# Reshaping a minibinder against a rubredoxin-like zinc ribbon domain

The target is a rubredoxin-like zinc ribbon domain from the Terrabacteria group, possibly one part of a larger protein.

Target sequence: MSEVTPPAGAAPEVVFRDGLAAGKLRFQRCGKCAAAVFQPRVLCPACGSDDLGWERSSGRGTVYSTTAVRGREGMHNVSLVDLDEGFRMMSRVDDVDADQVVIGTRVGFATVEQDGTPVAVFRAGGRHVQQSAAARDGRPGAGVPQDKEQS

The starting binder, an 88-residue minibinder: MKEKRNITLRIKNEYPEGNLLKLEDVSVYFDNGEEIDVKSGSGKEILKRYKRPLTYWEMFDVIMEILDYVEEEYGIETEINKLTIEEV

Computed backbone of the complex, before any changes:
Amino acid sequence: MSEVTPPAGAAPEVVFRDGLAAGKLRFQRCGKCAAAVFQPRVLCPACGSDDLGWERSSGRGTVYSTTAVRGREGMHNVSLVDLDEGFRMMSRVDDVDADQVVIGTRVGFATVEQDGTPVAVFRAGGRHVQQSAAARDGRPGAGVPQDKEQS
Amino acid sequence: MKEKRNITLRIKNEYPEGNLLKLEDVSVYFDNGEEIDVKSGSGKEILKRYKRPLTYWEMFDVIMEILDYVEEEYGIETEINKLTIEEV
């Protein structure tokens, strides 16, 4: 059972962020039309219902689209990932060189801390432990500077 | 049954500070190279709403709104065959 029961009155964004802090990827499912909903919101974008329940994702998905972006700290990956539950999210694959991520790669959700804030990333499954020959220059996984202290 | 079309989505950003992005341009092409006009009509209004520093979260909203606009305007389903994000 992947159903999640959040505190009454919690804003959708808060439920999602609390999930990340607990190492969980949460998404919404419309009780009327069954659409998987992401990003967190109060009304179903497909049918307009406010009957949005929360579910925990398995965290398993497939790279739908990917690119390498040159940032201030070097190159970083940006990927759109299709979660097996039927929703898509933007994140990064952080255990493969930024320009070596391939569309169709199976990935799993993980949570990393960036500047004291948990963020969602994805990893290419069992291969994330074989990172031995790449240049070591201190790049954070996303490559986007998220290193400021946030409230 | 709606026609499914492969597209290329090209986003140009500036990184003015921190972990925020400034959207400089969005271009969409069919896989035959024909450019899709996303800068007129409702597409222009979408881009105007996002002429401000954005998080990656908000960049996802831009992508999805642009795709929704294209799908509605052309009566198609889209599949991103290539995504390019560039710093200008």
């Amino acid at each position: 059972m992947s159903e999640v029961t959040p505190p009454a009155g919690a804003a959708p964004e808060v439920v999602f962020r609390d999930g990340l802090a607990a190492g969980k990827l949460r998404f919404q499912r419309c009780g009327k039309c069954a659409a998987a909903v992401f990003q967190p919101r109060v009304l179903c974008p497909a049918c307009g219902s406010d009957d949005l329940g929360w579910e925990r994702s398995s965290g398993r998905g497939t790279v739908y689209s990917t690119t390498a972006v040159r940032g201030r700290e070097g190159m970083h990956n940006v990927s759109l990932v299709d979660l097996d539950e039927g929703f898509r999210m933007m994140s990064r694959v952080d255990d493969v060189d930024a320009d070596q991520v391939v569309i169709g790669t199976r990935v799993g959700f993980a949570t990393v801390e960036q500047d004291g804030t948990p963020v969602a990333v994805f990893r290419a499954g069992g291969r994330h432990v074989q990172q031995s020959a790449a240049a070591r220059d201190g790049r954070p996984g996303a490559g986007v500077p998220q290193d400021k202290e946030q409230s | 049954m709606k026609e499914k079309r492969n597209i290329t989505l090209r986003i140009k950003n500036e990184y003015p500070e921190g972990n925020l992005l400034k959207l400089e341009d969005v271009s969409v092409y069919f896989d035959n190279g024909e450019e899709i006009d996303v800068k007129s009509g409702s597409g222009k209004e979408i881009l105007k709403r996002y002429k401000r520093p954005l998080t990656y979260w908000e960049m996802f909203d831009v992508i999805m709104e642009i795709l929704d606009y294209v799908e509605e305007e052309y009566g198609i389903e889209t599949e991103i065959n290539k995504l390019t994000i560039e710093e200008v």

The target site includes a patch around Phe16 and the Phe38 to Arg41 loop, a largely nonpolar surface around Met90, and a strand running from Tyr64 toward the Arg72 loop. All structures and binding outcomes here are computed predictions, and none is measured in an experiment.

At the start, the binder's second helix supplies Tyr56, Trp57, Met59 and Phe60 to the interface, its fourth strand supplies Ile85, and a loop supplies Tyr15. Each design mutates the running best, and its mutations are kept only if predicted binding improves.

## The second helix and the loop at position 15

Judged against the starting design, Met59Trp confers diminished predicted binding. The binder's methionine rests against target Met90, whereas the tryptophan variant cannot be placed on the target with confidence. A rigid double ring may be too bulky for a spot that suits a flexible chain.

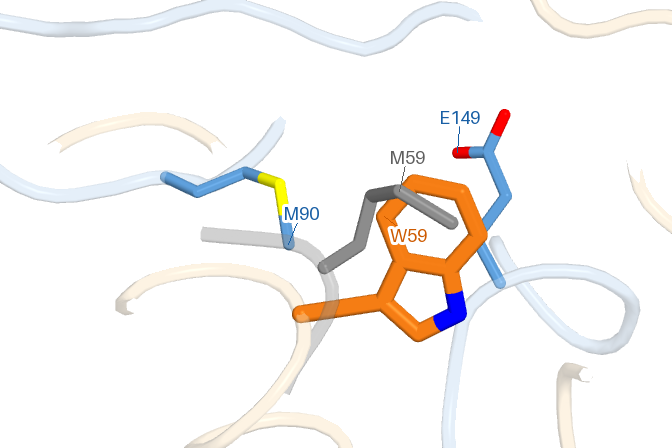
Met59Trp beside target Met90 and Glu149, with the old side chain in gray, the new one in orange and target residues in blue. In every panel, a dashed line is a polar contact in that particular model; a bond that most other predictions lack is treated as absent in the text.

Swapping in Tyr15Phe, Tyr56Glu and Thr84Ile is predicted to make a stronger binder. Phe15 keeps the backbone hydrogen bond to target Arg72 and now also lies against that residue. Glu56 gives up the tyrosine's hydrogen bond to target His76 and its contact with Val78, and only grazes Met90. Ile84 brushes target Thr67, where threonine has no steady contact.

The binder also shifts, and its Asp61 gains a salt bridge with target Arg41. The benefit may come partly from this new seating, and no single mutation can take the credit. All three are carried forward as the running best.

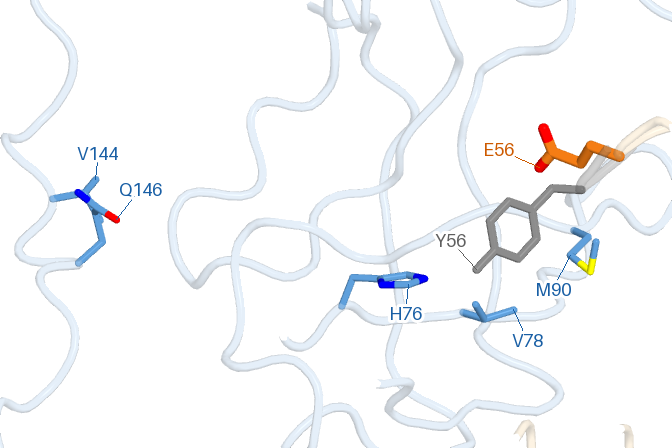
Tyr56Glu, shown with target residues including His76, Val78 and Met90.

Per the model, combining Phe15Tyr, Glu56Tyr and Asp61Ser lowers affinity. This design restores two starting tyrosines and removes the charge that pairs with target Arg41. No reliable arrangement of the complex emerges, so these effects cannot be separated.

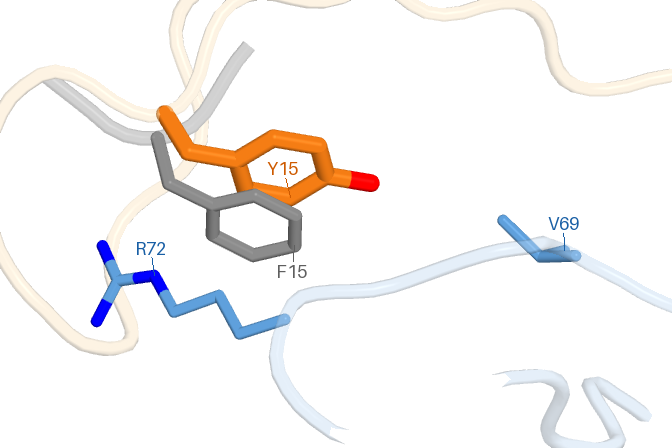
Phe15Tyr near target Val69 and Arg72, with the variant laid onto the earlier design's pose.

In comparison to the running best, the binder carrying Asp61Ser alone shows a loss of predicted affinity. Neutral serine cannot form the salt bridge to target Arg41 and merely skims Gln39. Other contacts go too: binder Trp57 loses its backbone hydrogen bond to target Gln39, Phe60 leaves target Leu80, and Ile80 leaves target Ser65. The charge pair therefore seems to help seat the wider interface.

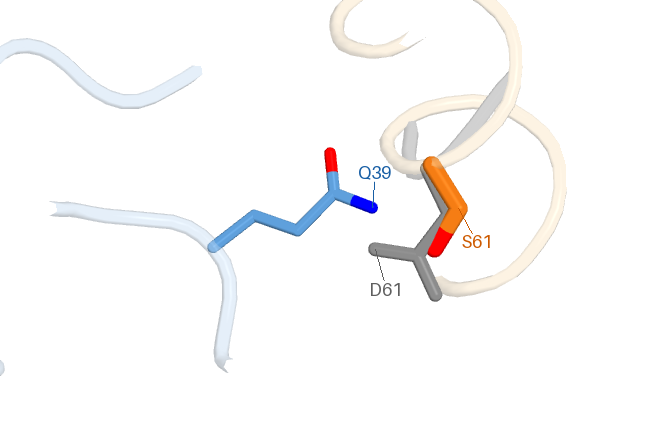
Asp61Ser near target Gln39, with the old binder laid onto the new pose.

## The fourth strand

Next comes Ile85Val, and the prediction is reduced binding. The binder's isoleucine fits against target Thr67, Val69 and Val78. Valine, one carbon smaller, no longer reaches Val78.

The binder moves, bringing Phe15 against target His76 and Glu56 into a salt bridge with target Arg92. Meanwhile Met59 parts from target Met90, Ile80 parts from target Ser65, and Leu83 loses its backbone hydrogen bond to target Thr67. The new contacts apparently fail to repay these losses.

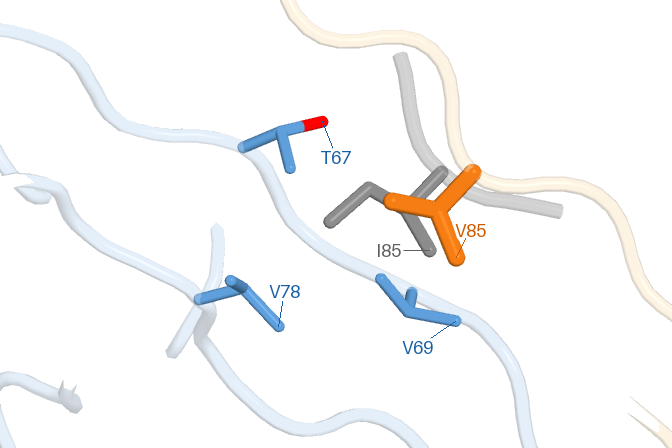
Ile85Val among target Thr67, Val69 and Val78.

## Helix positions 56 and 57, with sites beyond the helix

Judged against the running best, Phe30Leu, Glu56Tyr and Trp57Glu together confer weaker modelled binding. Before mutation, binder Trp57 nestles against target Phe16, Gln39 and Pro40, Glu56 lightly touches Met90, and Phe30 has no steady target contact. The variant's placement is uncertain, leaving the cause unresolved.

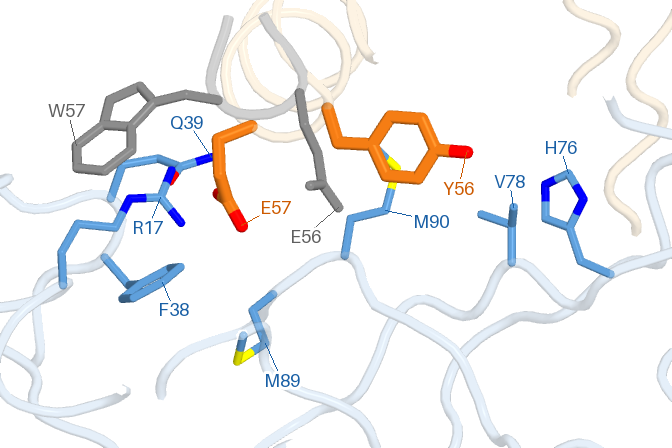
Trp57Glu and Glu56Tyr laid onto the earlier design's pose, near target Phe38, Gln39, His76 and Met90.

Swapping in Phe15Tyr, Glu56Tyr and Trp57Glu is expected to leave a weaker binder. Tyr15 meets target Gly71 in place of Arg72, and Tyr56 lies against target Ser91. Glu57 holds on to target Gln39, backbone hydrogen bond included, but loses Phe16 and Pro40. Binder Phe60 also slips off target Gln39, and Ile80 off target Ser65. With changes this widespread, no one mutation can be blamed.

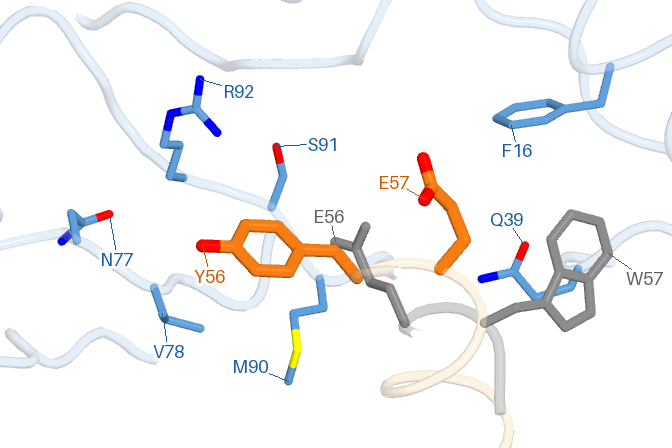
Trp57Glu and Glu56Tyr, shown with target residues including Phe16, Gln39, Met90 and Ser91.

Per the model, the set Phe15Tyr, Ser42Arg and Glu56Tyr lowers affinity. Tyr15 still leans on target Arg72 but lacks the backbone hydrogen bond. Position 56 only grazes target Met90 with either side chain, and position 42 makes no steady contact before or after. Since Ile84 remains, the result suggests that Phe15, Glu56 or both contribute, although an indirect effect of Arg42 is possible.

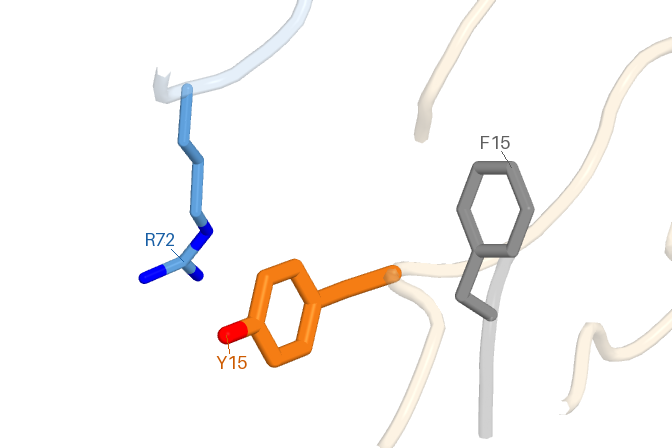
Phe15Tyr beside target Arg72.

## Across the helix, strands and loops

In comparison to the running best, the binder carrying Ile63Arg, Glu79Asn and Leu83Lys shows a large loss of predicted affinity. Binder Ile63 and Glu79 have only glancing contacts, with target Met90 and Tyr64 respectively, while Leu83 lies along target Ser65 and Thr67 and makes a backbone hydrogen bond to the latter. The variant has no dependable placement. Replacing two hydrophobic side chains with long positive ones may disturb the interface or the binder's own fold.

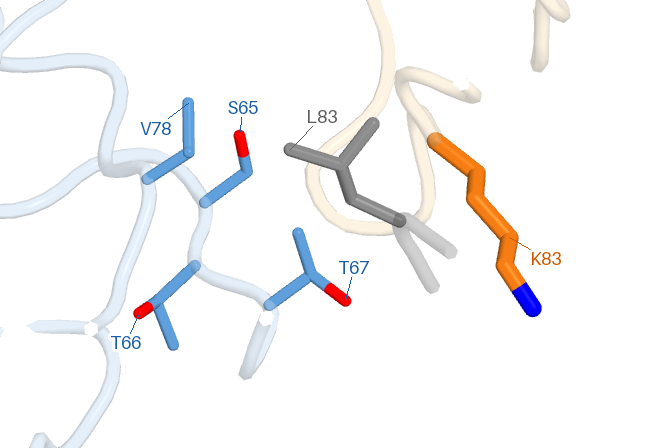
Leu83Lys near target Ser65, Thr66, Thr67 and Val78.

For Trp57Glu, Asp61Lys and Ile80Asn, the prediction is greatly reduced binding, with no trustworthy bound structure. Lys61 puts a positive charge where aspartate pairs with target Arg41, which plausibly turns attraction into repulsion. Polar Asn80 replaces an isoleucine that sits against target Tyr64 and Ser65, and Glu57 removes the ring that meets target Phe16 and Pro40. The share of each is unknown.

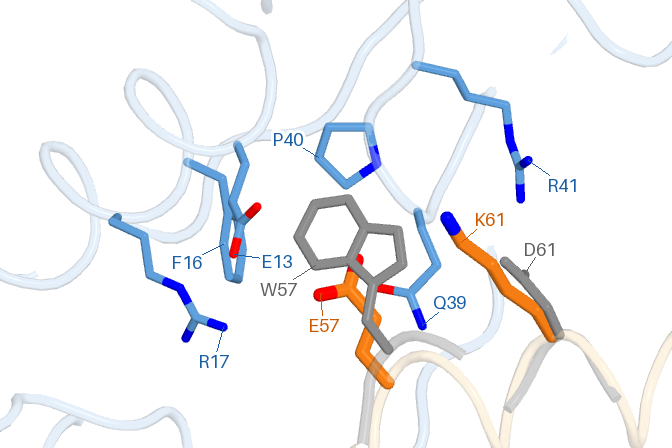
Trp57Glu and Asp61Lys laid onto the earlier design's pose, near target Glu13, Phe16, Gln39, Pro40 and Arg41.

Judged against the running best, Phe15Asp, Leu83Ala and Ile85Val confer sharply diminished predicted binding. All three shrink a hydrophobic side chain in contact with the target: Phe15 at Arg72, Leu83 at Ser65 and Thr67, and Ile85 at Thr67, Val69 and Val78. The model cannot settle on a complex, perhaps because so much nonpolar surface goes at once.

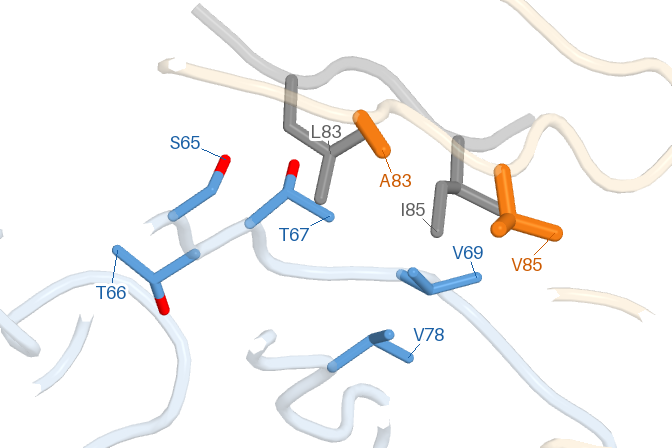
Leu83Ala and Ile85Val laid onto the earlier design's pose, beside target Ser65, Thr67, Val69 and Val78.

Swapping in Glu56Pro, Trp57Gln and Thr78Leu is predicted to leave a much weaker binder. Beforehand, Glu56 and Thr78 just brush target Met90 and Tyr64 respectively, while Trp57 covers the patch around target Pro40. The new contacts cannot be read reliably. Proline restricts the backbone and might alter the helix, but this design does not isolate it.

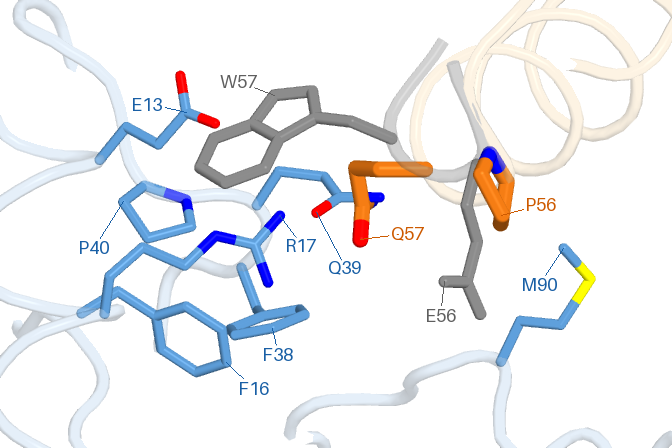
Trp57Gln and Glu56Pro laid onto the earlier design's pose, near target Phe16, Gln39, Pro40 and Met90.

Per the model, Ile85Leu lowers affinity by a wide margin. The isoleucine's fit against target Thr67, Val69 and Val78 gives way to an uncertain placement. Leucine is the same size and similarly hydrophobic, but branches one carbon farther from the backbone. Together with the valine result, this suggests that the position needs both isoleucine's reach and its shape.

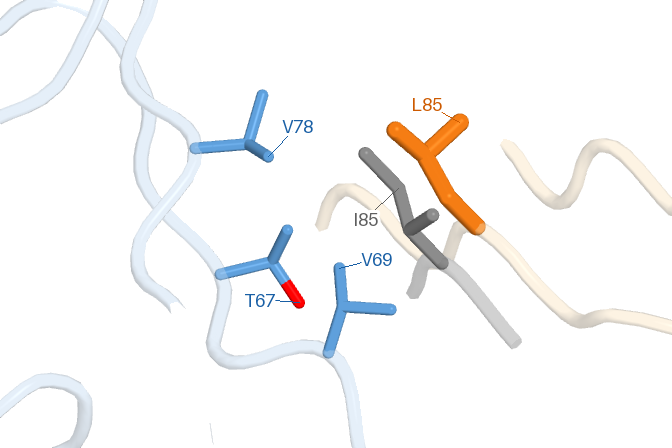
Ile85Leu among target Thr67, Val69 and Val78.

In comparison to the running best, the binder carrying Asn19Gly, Glu56Gln and Glu87Arg shows a steep fall in computed affinity. Originally Glu87 rests on target Val69, while Asn19 and Glu56 skim target Asp115 and Met90 respectively. No convincing complex is found for the variant. Arg87 might be unwelcome near target Arg70 and Arg72, though the other mutations could also be responsible.

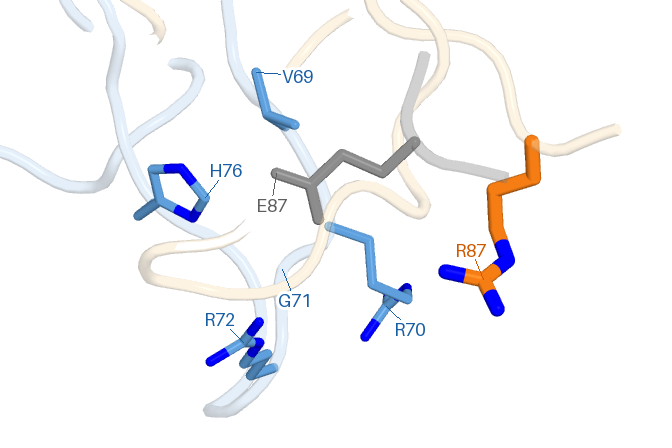
Glu87Arg laid onto the earlier design's pose, near target Val69, Arg70, Arg72 and His76.

## The third strand

The next design carries Glu79Gln, and the prediction is greatly enhanced binding. Where glutamate hardly reaches target Tyr64, glutamine lies against it and hydrogen bonds to its backbone. Binder Ile80 adds a backbone hydrogen bond to target Ser65, and the binder's Met64 comes to rest on target Arg88.

Glutamine is about the size of glutamate, but its neutral amide can donate a hydrogen bond, which a carboxylate cannot. That plausibly suits an exposed backbone edge and draws the strands together. Gln79 is carried forward in the new running best.

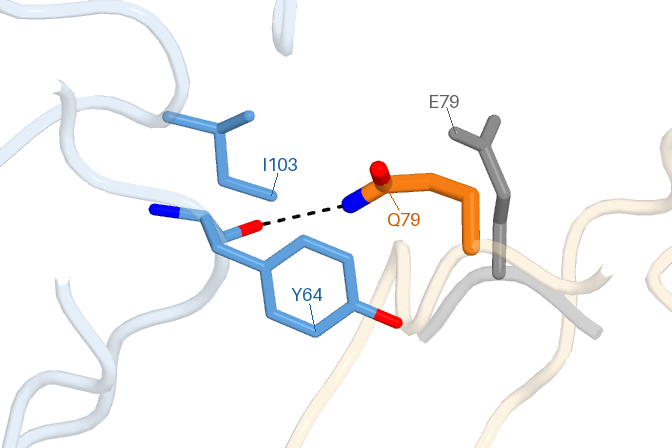
Glu79Gln beside target Tyr64 and Ile103.

## Helix position 57 and strand position 83

Judged against this running best, Trp57Glu confers essentially no change in predicted binding. Glutamate loses the tryptophan's contacts with target Phe16 and Pro40 and sits near the like charge of target Glu13, yet it keeps both the contact and the backbone hydrogen bond with Gln39. The large ring seems dispensable, at least with Gln79 present, which cautions against blaming this mutation for the earlier combined losses. With no gain, the running best keeps Trp57.

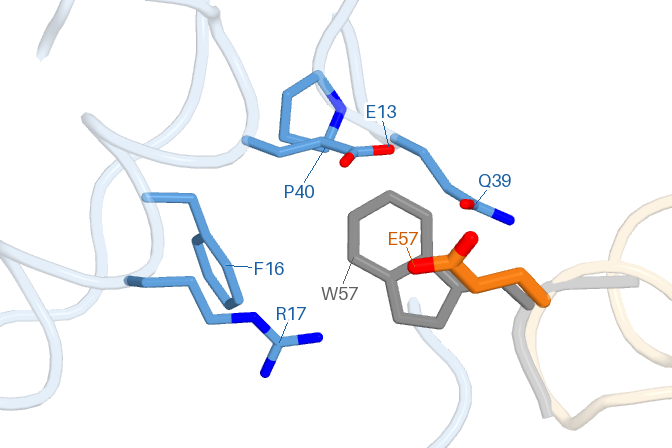
Trp57Glu among target Glu13, Phe16, Arg17, Gln39 and Pro40.

Swapping in Leu83His is expected to leave a far weaker binder. Leucine presses against target Thr67 and forms a backbone hydrogen bond with it, while the histidine variant cannot be positioned reliably. A flat, polar ring is probably a poor substitute for an aliphatic chain here. The combined designs containing Lys83 or Ala83 are also consistent with a need for hydrophobic bulk.

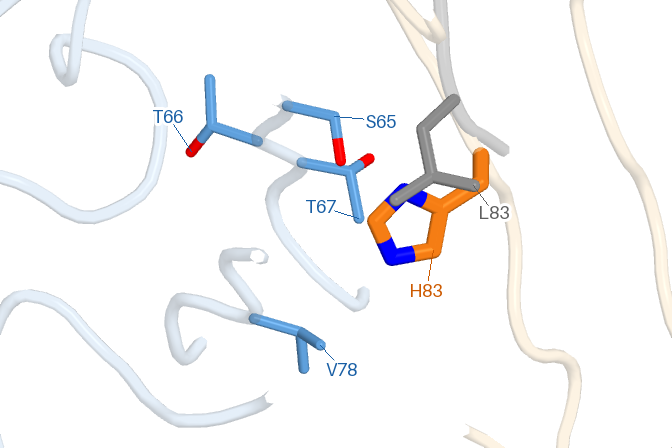
Leu83His near target Ser65, Thr66, Thr67 and Val78.

## The whole interface

The best design overall carries Tyr15Phe, Tyr56Glu, Glu79Gln and Thr84Ile. Its predicted binding is far better than that of the start, and its interface is modelled with confidence.

Final sequence: MKEKRNITLRIKNEFPEGNLLKLEDVSVYFDNGEEIDVKSGSGKEILKRYKRPLTEWEMFDVIMEILDYVEEEYGIETQINKLIIEEV

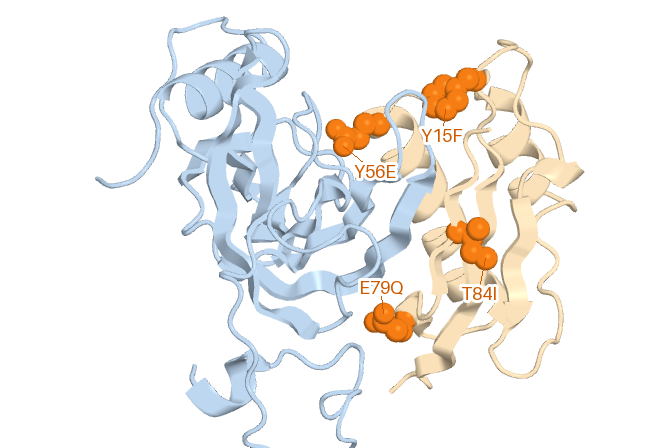
The final complex, with the target in pale blue, the binder in pale orange and the side chains that differ from the start as orange spheres.

Along the target's Tyr64 to Val69 stretch, the predictions favor backbone hydrogen bonds supported by closely fitting side chains. On the binder, that means glutamine's neutral amide at 79, leucine at 83 and isoleucine at 85, each backed by a single-mutation comparison. Ile80 joins the same contact, though it is never tested alone.

On the binder's helix, the predictions favor a negative charge at 61, facing target Arg41, and flexible methionine over tryptophan at 59. Phe60 and Met64 supply nonpolar contact around target Arg88 to Met90, but are never varied. Position 57 accepts tryptophan or glutamate, both retaining the backbone bond to target Gln39. Phe15, Glu56 and Ile84 are supported as a group.

The changes to avoid, by these predictions, are removing the negative charge at binder position 61, placing a bulky ring at 59, making 83 polar, and shortening or rebranching the side chain at 85.